Side-chain changes in a nanobody directed at a bacterial DUF4865 domain-containing protein

Target sequence: MHAQIITYQLNDISQAEYLKQMVEPDAPILANVKGLISKVWLADKEKNAYGGFYLWESKTAMDEFMHSDLVKAVVSRPFVKNVSSADYEVNEKASLITRGLK

Starting nanobody sequence: EVQLVESGGGVVQPGGSLRLSCAASGFTFSESAMYWYRQAAGIERELIASIYEDGRAEYVDSVKGRFTISRDNSENTMYLQMNSLRAEDTGLYYCTAKEVLVDGGRFTVNDNYWGQGTLVTVSS

Modelled complex:
């Protein structure tokens, strides 16, 4: 089991257009990504910081996603800037106690 | 060193045509998405067309059917064919590039490269 945080900034796009062009169409597509357990969508309009917290079945599933045409299309959007990611192994025992896993 | 150099701007009457070029160097052109922006006096710059690594193009509604973006990877050059020009198309036209490389679970991003722009004036 593997965790990932992806962040980016928005440039030259309104909040309404960001939701319409990216969030709304991409969420159902991401729901069907192989090995994705969950994604929490993150936003901070004042700091211009957006992204997601991803929980993966495995590091391999995350790596396949990161090299996918889907990710390439998302990061190539002109209004997406400064894309960054970090990934971590999951302490499953502790995470179950705090209900971070099912 | 990354360089983006726009050319092909000029003065044209309404209904006329211009072809803009963006010559690129200092990065892997064939692996990069490329974009045209324009900036009219007194307003923020706006995206008008995008072309991706595989040649797929996207346009904003105000230019659809009038403008065609293209790329020649052998010449490291992107183009914008502008037809049926209108007064509201007047502005400074910029090209920009985005290169995002993925290695494992990490990104390496180069997305702040801009040309100096080429001026398009549509006057009646």
């Amino acid at each position: 089991m593997h965790a990932q945080i992806i962040t980016y900034q928005l440039n030259d796009i309104s909040q309404a257009e960001y939701l319409k062009q990216m969030v709304e169409p991409d969420a159902p597509i991401l729901a069907n990504v192989k090995g994705l357990i969950s994604k929490v969508w993150l936003a901070d309009k004042e700091k211009n910081a957006y992204g997601g917290f991803y929980l993966w079945e495995s590091k391999t599933a995350m790596d396949e996603f990161m090299h996918s045409d889907l990710v390439k299309a998302v990061v190539s959007r002109p209004f997406v800037k400064n894309v960054s990611s970090a990934d971590y192994e999951v302490n499953e025992k502790a995470s179950l106690i705090t209900r971070g896993l099912k | 060193e990354v360089q983006l150099v726009e050319s092909g701007g000029g003065v044209v009457q309404p209904g006329g045509s211009l072809r803009l070029s963006c010559a690129a160097s200092g990065f892997t052109f064939s692996e990069s998405a490329m974009y045209w922006y324009r900036q009219a006096a007194g307003i923020e710059r706006e995206l008008i067309a995008s072309i991706y690594e595989d040649g797929r193009a996207e346009y904003v509604d105000s230019v659809k059917g009038r403008f065609t973006i293209s790329r020649d990877n052998s010449e490291n050059t992107m183009y914008l064919q502008m037809n049926s020009l209108r007064a509201e198309d007047t502005g400074l036209y910029y090209c920009t590039a985005k290169e995002v490389l993925v290695d494992g679970g990490r990104f390496t991003v180069n997305d702040n490269y801009w040309g100096q722009g080429t001026l398009v004036t549509v006057s009646s």

The site on the DUF4865 protein comprised a helical stretch that included Met66, His67, Lys72, Val75 and Ser76, a loop from Arg77 to Val83, and Ser85 in a strand. The nanobody made most of its contacts through CDR3, with others from CDR1, CDR2 and the framework. Residues are numbered sequentially along each chain, without an antibody numbering scheme. All structures and outcomes were computed, and no binding was measured. Each step made one change to the working design, the best variant up to that point.

1. The change p.Phe107Tyr in CDR3 lowered predicted affinity. Phe107 had rested in a largely nonpolar patch that included the target's Ile6, Met66, Val71, Val75 and Val83. With tyrosine, the nanobody could not be placed reliably, perhaps because the added hydroxyl was costly to bury there.

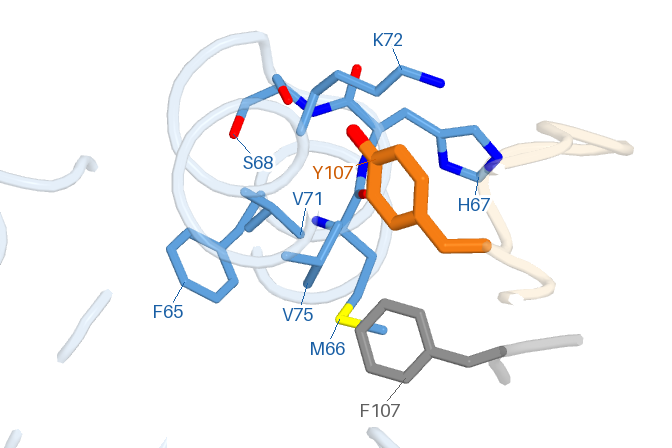
The change p.Phe107Tyr laid onto the earlier pose, with the old side chain gray, the new one orange, and target residues including Met66, Val71 and Val75 blue. Dashes in these pictures mark polar contacts in a single prediction; some don't hold up in repeat predictions, and the text doesn't count them.

2. In CDR2, p.Glu53Tyr left predicted affinity about the same. Glutamate had formed a salt bridge with target Lys72. Tyrosine still lay against that lysine and hydrogen-bonded to the side chain and backbone of target Asp69. The exchange appeared to be an even one, and glutamate stayed.

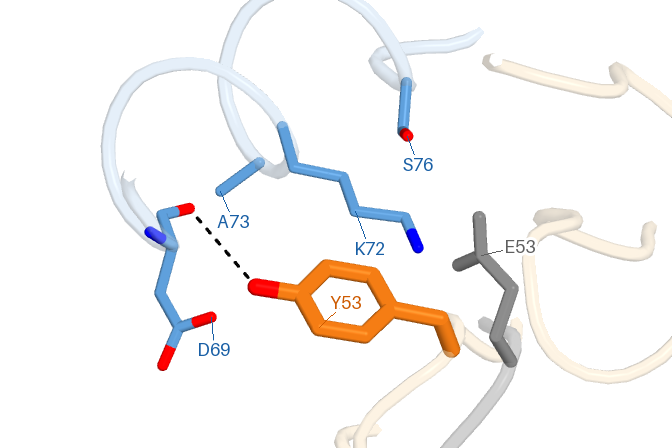
The change p.Glu53Tyr beside target Asp69 and Lys72.

3. The charge reversal p.Glu53Arg was also level by the score and was not kept. Arginine made a salt bridge with target Asp69 but brought its positive charge close to target Lys72. The new attraction may have been offset by that repulsion and by the loss of the original bridge.

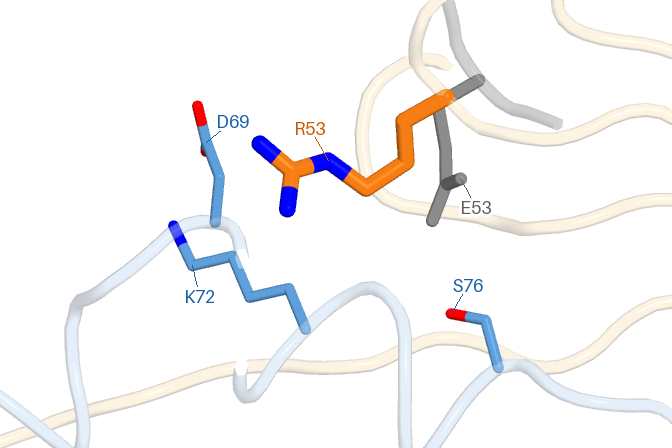
The change p.Glu53Arg with target Asp69, Lys72 and Ser76.

4. With p.Phe107Leu, predicted affinity was higher, and this variant became the working design. Of the ring's broad packing, leucine retained only the contact with target Met66. Its backbone took over from binder Gly105 in hydrogen-bonding to target Ser85, and binder Val109 gained contact with target Val75. A smaller nonpolar side chain may have let the loop as a whole settle more comfortably.

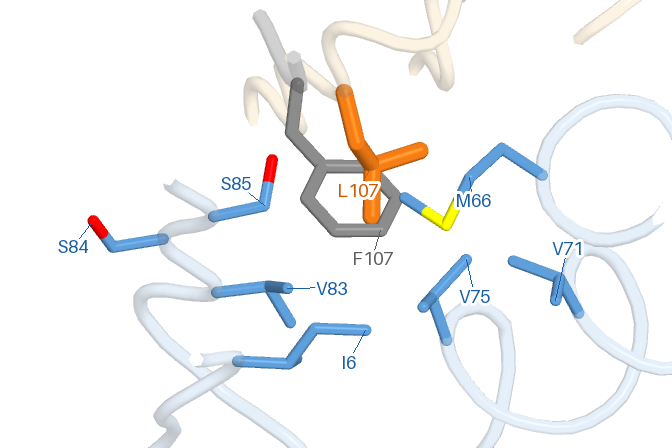
The change p.Phe107Leu among target Met66, Val75, Val83 and Ser85.

5. The CDR3 change p.Asp111Thr was far inferior by the score. Aspartate had lain against target Lys81 and hydrogen-bonded to the backbone of target Asn82, whereas the variant had no dependable binding pose. Threonine is polar, but its short, uncharged branch probably could not stand in for a carboxylate.

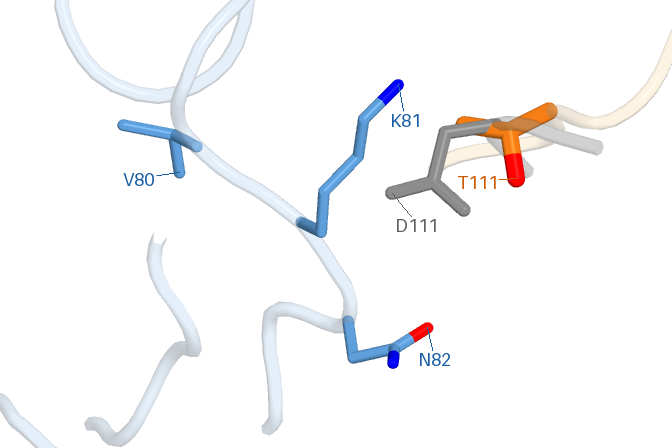
The change p.Asp111Thr next to target Val80, Lys81 and Asn82.

6. At the same position, p.Asp111Phe gave much lower predicted affinity. The arrangement of the complex again became uncertain. A phenyl ring cannot reproduce the hydrogen bond to target Asn82, and the two replacements together suggested a need for aspartate's particular shape and charge. Asp111 was retained.

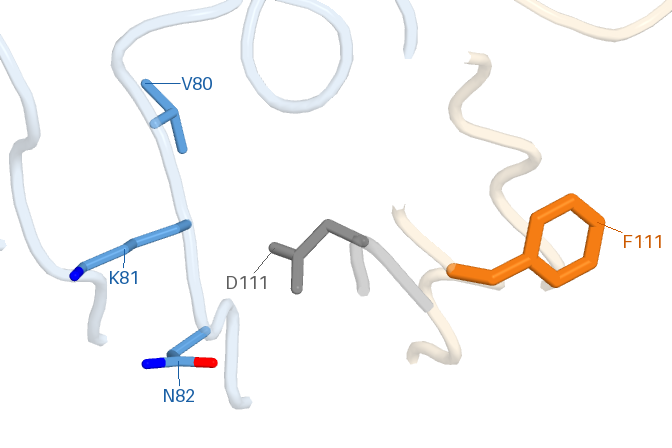
The change p.Asp111Phe with target Val80, Lys81 and Asn82.

7. Predicted affinity was far lower after p.Lys98Trp in CDR3. Lysine had touched target Ser76 and donated hydrogen bonds to the backbone of target Val75, Arg77 and Val80, where the helix gave way to the loop. Exposed carbonyl oxygens at a helix end suit an ammonium group, which a bulky indole can hardly imitate. No credible pose emerged for the variant.

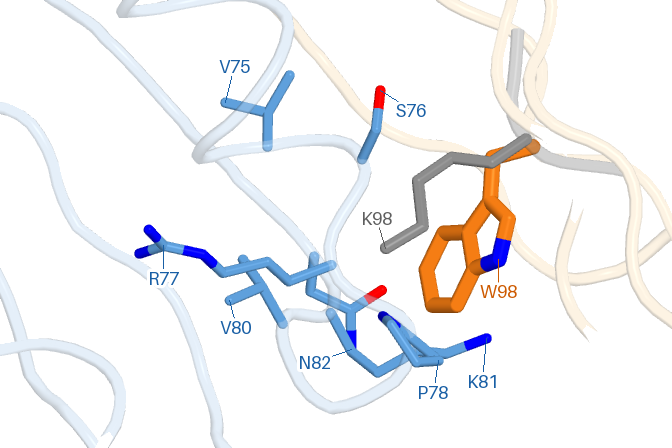
The change p.Lys98Trp laid onto the earlier pose, near target Val75, Arg77 and Val80.

8. Removing the side chain, in p.Lys98Gly, was likewise far inferior by the score. Glycine had nothing with which to reach the target backbone, and the nanobody's position was left unresolved. Excess bulk therefore could not explain both results at this position, which pointed to the loss of lysine's own bonds.

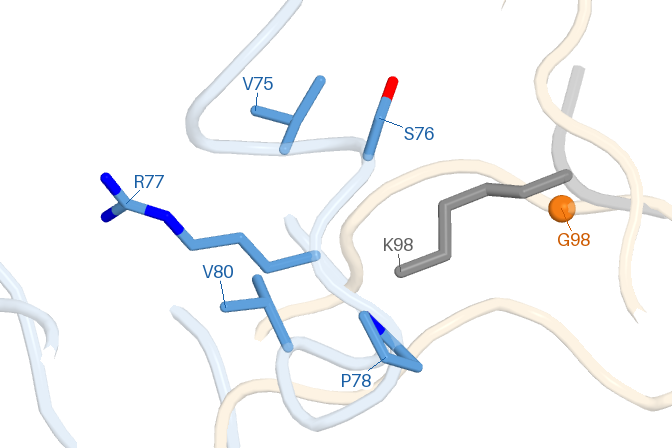
The change p.Lys98Gly laid onto the earlier pose, with target Val75, Ser76, Arg77 and Val80.

9. The change p.Leu107Asn lowered predicted affinity sharply. Leucine had leaned on target Met66, while the asparagine variant could not be docked with any certainty. Because the two side chains are similar in size, the likely cause was a polar amide facing a nonpolar surface. Leucine remained.

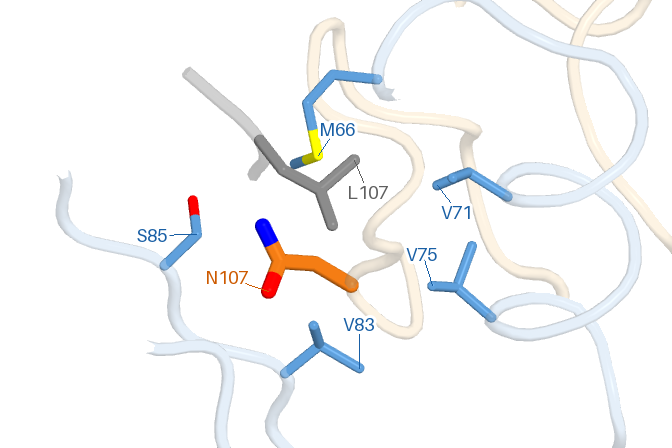
The change p.Leu107Asn laid onto the earlier pose, among target Met66, Val71, Val75 and Val83.

10. Back in CDR2, p.Glu53Met was superior by the score and was carried forward. In the working design, Glu53 had lain against target Lys72 without its earlier salt bridge, and methionine made the same kind of contact. The contacts thus did not explain the gain, although a flexible, uncharged chain may lie along a lysine's hydrocarbon stem at less cost in lost hydration.

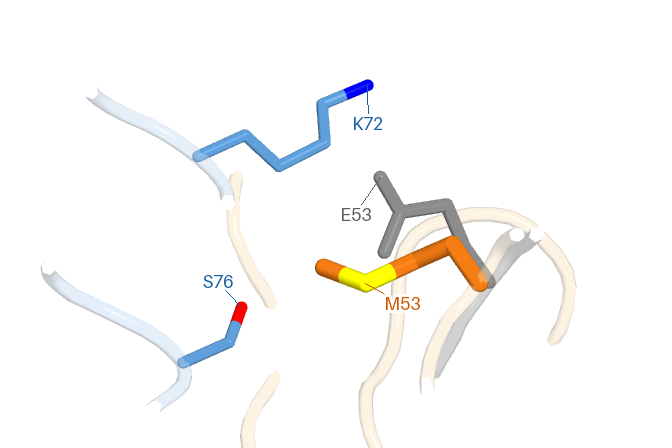
The change p.Glu53Met beside target Lys72 and Ser76.

11. The variant carrying p.Asn112Tyr in CDR3 had lower predicted affinity and was set aside. Asparagine had only grazed target Lys81 and Asn82, and tyrosine found no lasting partner. Elsewhere, binder Met53 left target Lys72, while binder Lys98 gained packing against target Val75 but lost its hydrogen bonds to that residue and to target Arg77. The harm seemed to be indirect.

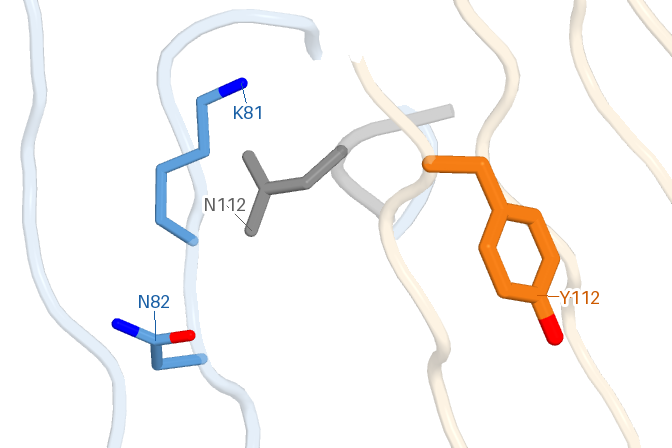
The change p.Asn112Tyr near target Lys81 and Asn82.

12. By the score, p.Lys98Gln was far inferior. Lysine's bonds to the backbone of target Val75, Arg77 and Val80 gave way to a complex with no well-defined geometry. Glutamine can donate hydrogen bonds but is shorter and neutral, so reach, positive charge or both probably mattered. Lys98 stayed.

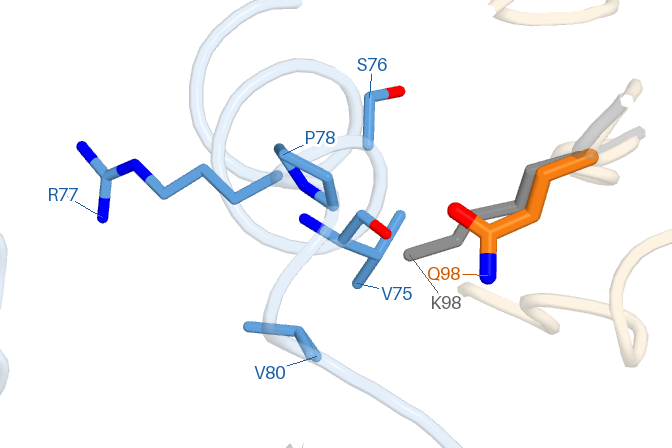
The change p.Lys98Gln laid onto the earlier pose, facing target Val75, Arg77 and Val80.

13. Much lower predicted affinity followed p.Val109Trp in CDR3. Valine had fitted against target Val75 and Val83, but tryptophan merely brushed Val75, and the nanobody shifted. Binder Lys98 and Asp111 lost their hydrogen bonds to the target loop, and binder Glu31 approached the like charge of target Asp69. New contacts from binder Tyr52 to target Ala73 and Arg77 did not compensate. The indole was apparently too large for the space.

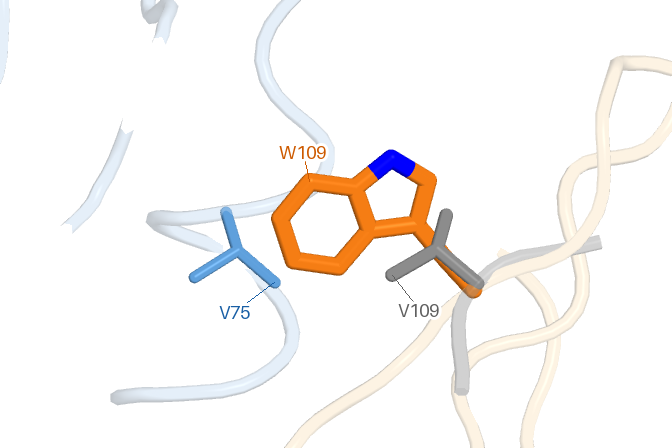
The change p.Val109Trp near target Val75, with the earlier nanobody laid onto the new pose.

14. The CDR3 change p.Gly104Arg gave higher predicted affinity and entered the working design. Glycine had scarcely reached target His67. Arg104 formed a backbone hydrogen bond with target Lys59, and its neighbour Gly105 gained one with target His67. Since these bonds used the binder's main chain, the benefit may have come from the shape of the loop more than from the added charge.

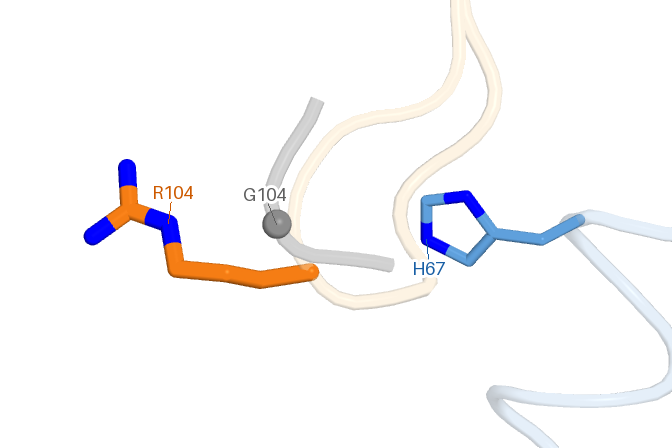
The change p.Gly104Arg with target His67.

15. Predicted affinity was essentially unchanged by p.Val100Ile in CDR3, so valine was kept. Isoleucine preserved the contact with target Val75 and extended to target Ser76, while binder Lys98 ceased to rest against that serine. The extra carbon seemed only to redistribute the packing.

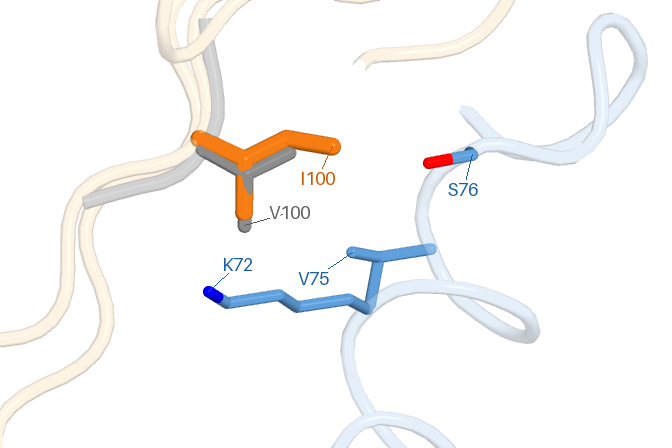
The change p.Val100Ile beside target Lys72, Val75 and Ser76.

16. Further along CDR3, p.Val102His was far inferior by the score. Valine had covered target Met66 and His67. Histidine still touched His67 and hydrogen-bonded to the Met66 backbone, but binder Arg104 and Gly105 lost their bonds to target Lys59 and His67. The larger, more polar residue probably displaced the adjoining part of the loop.

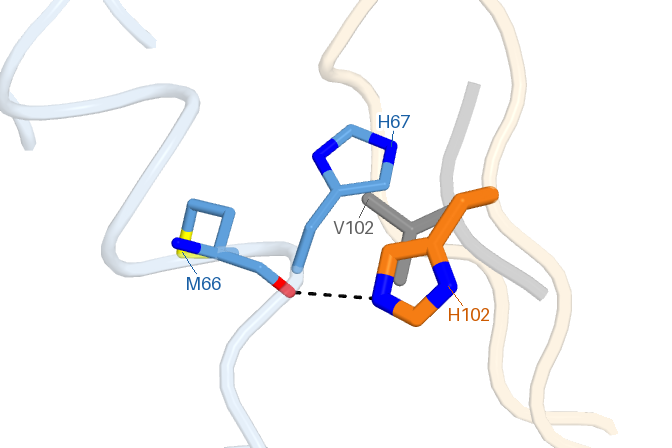
The change p.Val102His against target Met66 and His67.

17. With p.Leu107Arg, predicted affinity was much lower. Leucine had contacted target Met66, whereas arginine yielded no trustworthy model of the complex. The result agreed with those for tyrosine and asparagine in suggesting that this patch tolerated polar groups poorly.

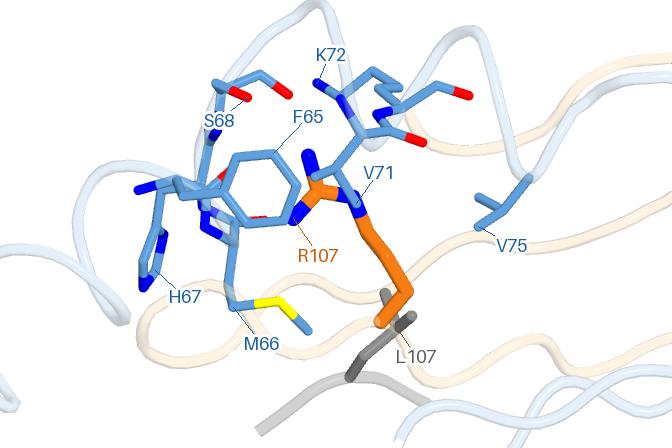
The change p.Leu107Arg laid onto the earlier pose, near target Met66, Val71 and Val75.

18. The CDR3 change p.Gly105Phe proved far inferior by the score. Glycine's backbone bond to target His67 was replaced by glancing contacts with target Lys59, Asp63 and His67. Binder Val102 also parted from target Met66, and binder Arg104 from target Lys59. The loop may have needed glycine's small size or conformational freedom to lie close to the helix.

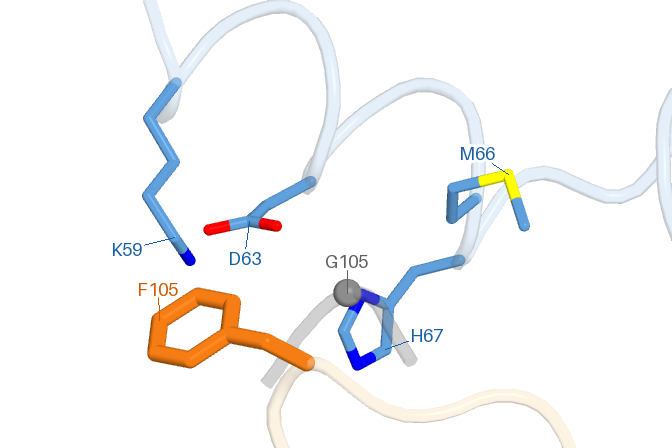
The change p.Gly105Phe with target Lys59, Asp63, Met66 and His67.

19. In CDR2, p.Ser50Asp lowered predicted affinity and was not adopted. Both serine and aspartate made only marginal contact with target Pro78, yet binder Met53 lost its contact with target Lys72, and binder Lys98 its contact with target Ser76. The local contacts offered no explanation, though the new charge may have disturbed nearby side chains.

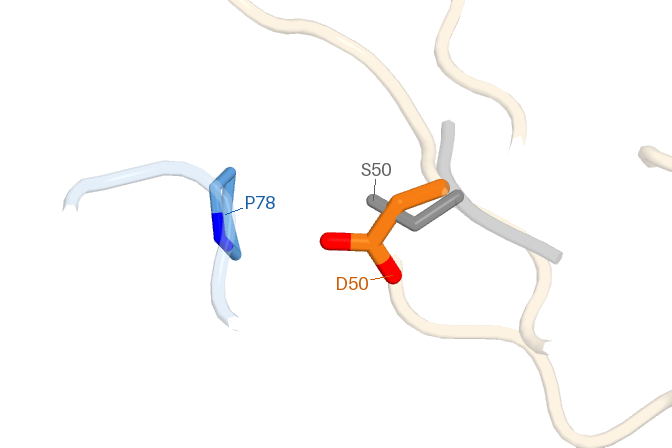
The change p.Ser50Asp near target Pro78.

The best design overall combined p.Glu53Met, p.Gly104Arg and p.Phe107Leu. Its predicted affinity was far higher than that of the starting nanobody, and its interface was modelled with moderate confidence.

Final nanobody sequence: EVQLVESGGGVVQPGGSLRLSCAASGFTFSESAMYWYRQAAGIERELIASIYMDGRAEYVDSVKGRFTISRDNSENTMYLQMNSLRAEDTGLYYCTAKEVLVDRGRLTVNDNYWGQGTLVTVSS

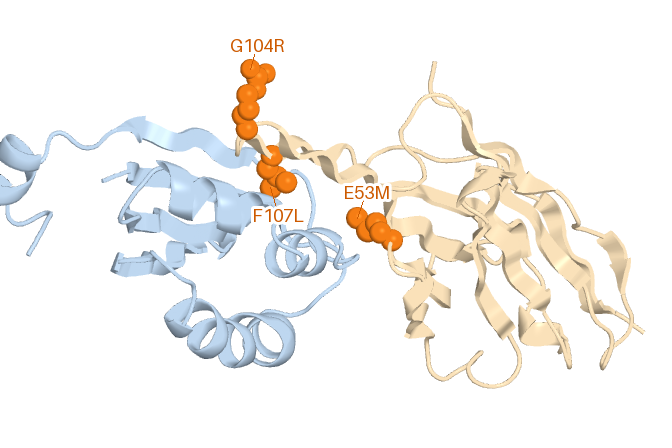
The whole final complex, with the target pale blue, the nanobody pale orange, and the side chains of binder Met53, Arg104 and Leu107 as orange spheres.

Against this target, the predictions favored a binder that paired hydrogen bonds to the target backbone with compact nonpolar packing. The polar anchors were binder Lys98, reaching target Val75, Arg77 and Val80, and binder Asp111, reaching target Asn82. Neither tolerated any replacement tried. Aliphatic side chains of modest size at binder positions 100, 102, 107 and 109 suited the surface formed by target Met66, Val75 and Val83, while binder Arg104 and Gly105 held the helix through their main chain. Binder position 53 was permissive, with methionine the best of those tried. Binder Tyr35, Leu47 and Tyr52 covered target Ser76 and Pro78, and binder Glu31 formed a salt bridge with target Lys72, but these positions were not varied.

The predictions disfavored polar or charged side chains at binder position 107 and bulky rings at 102, 105 and 109. They also disfavored tyrosine at 112 and aspartate at 50, peripheral changes that came with the loss of contacts elsewhere in the interface.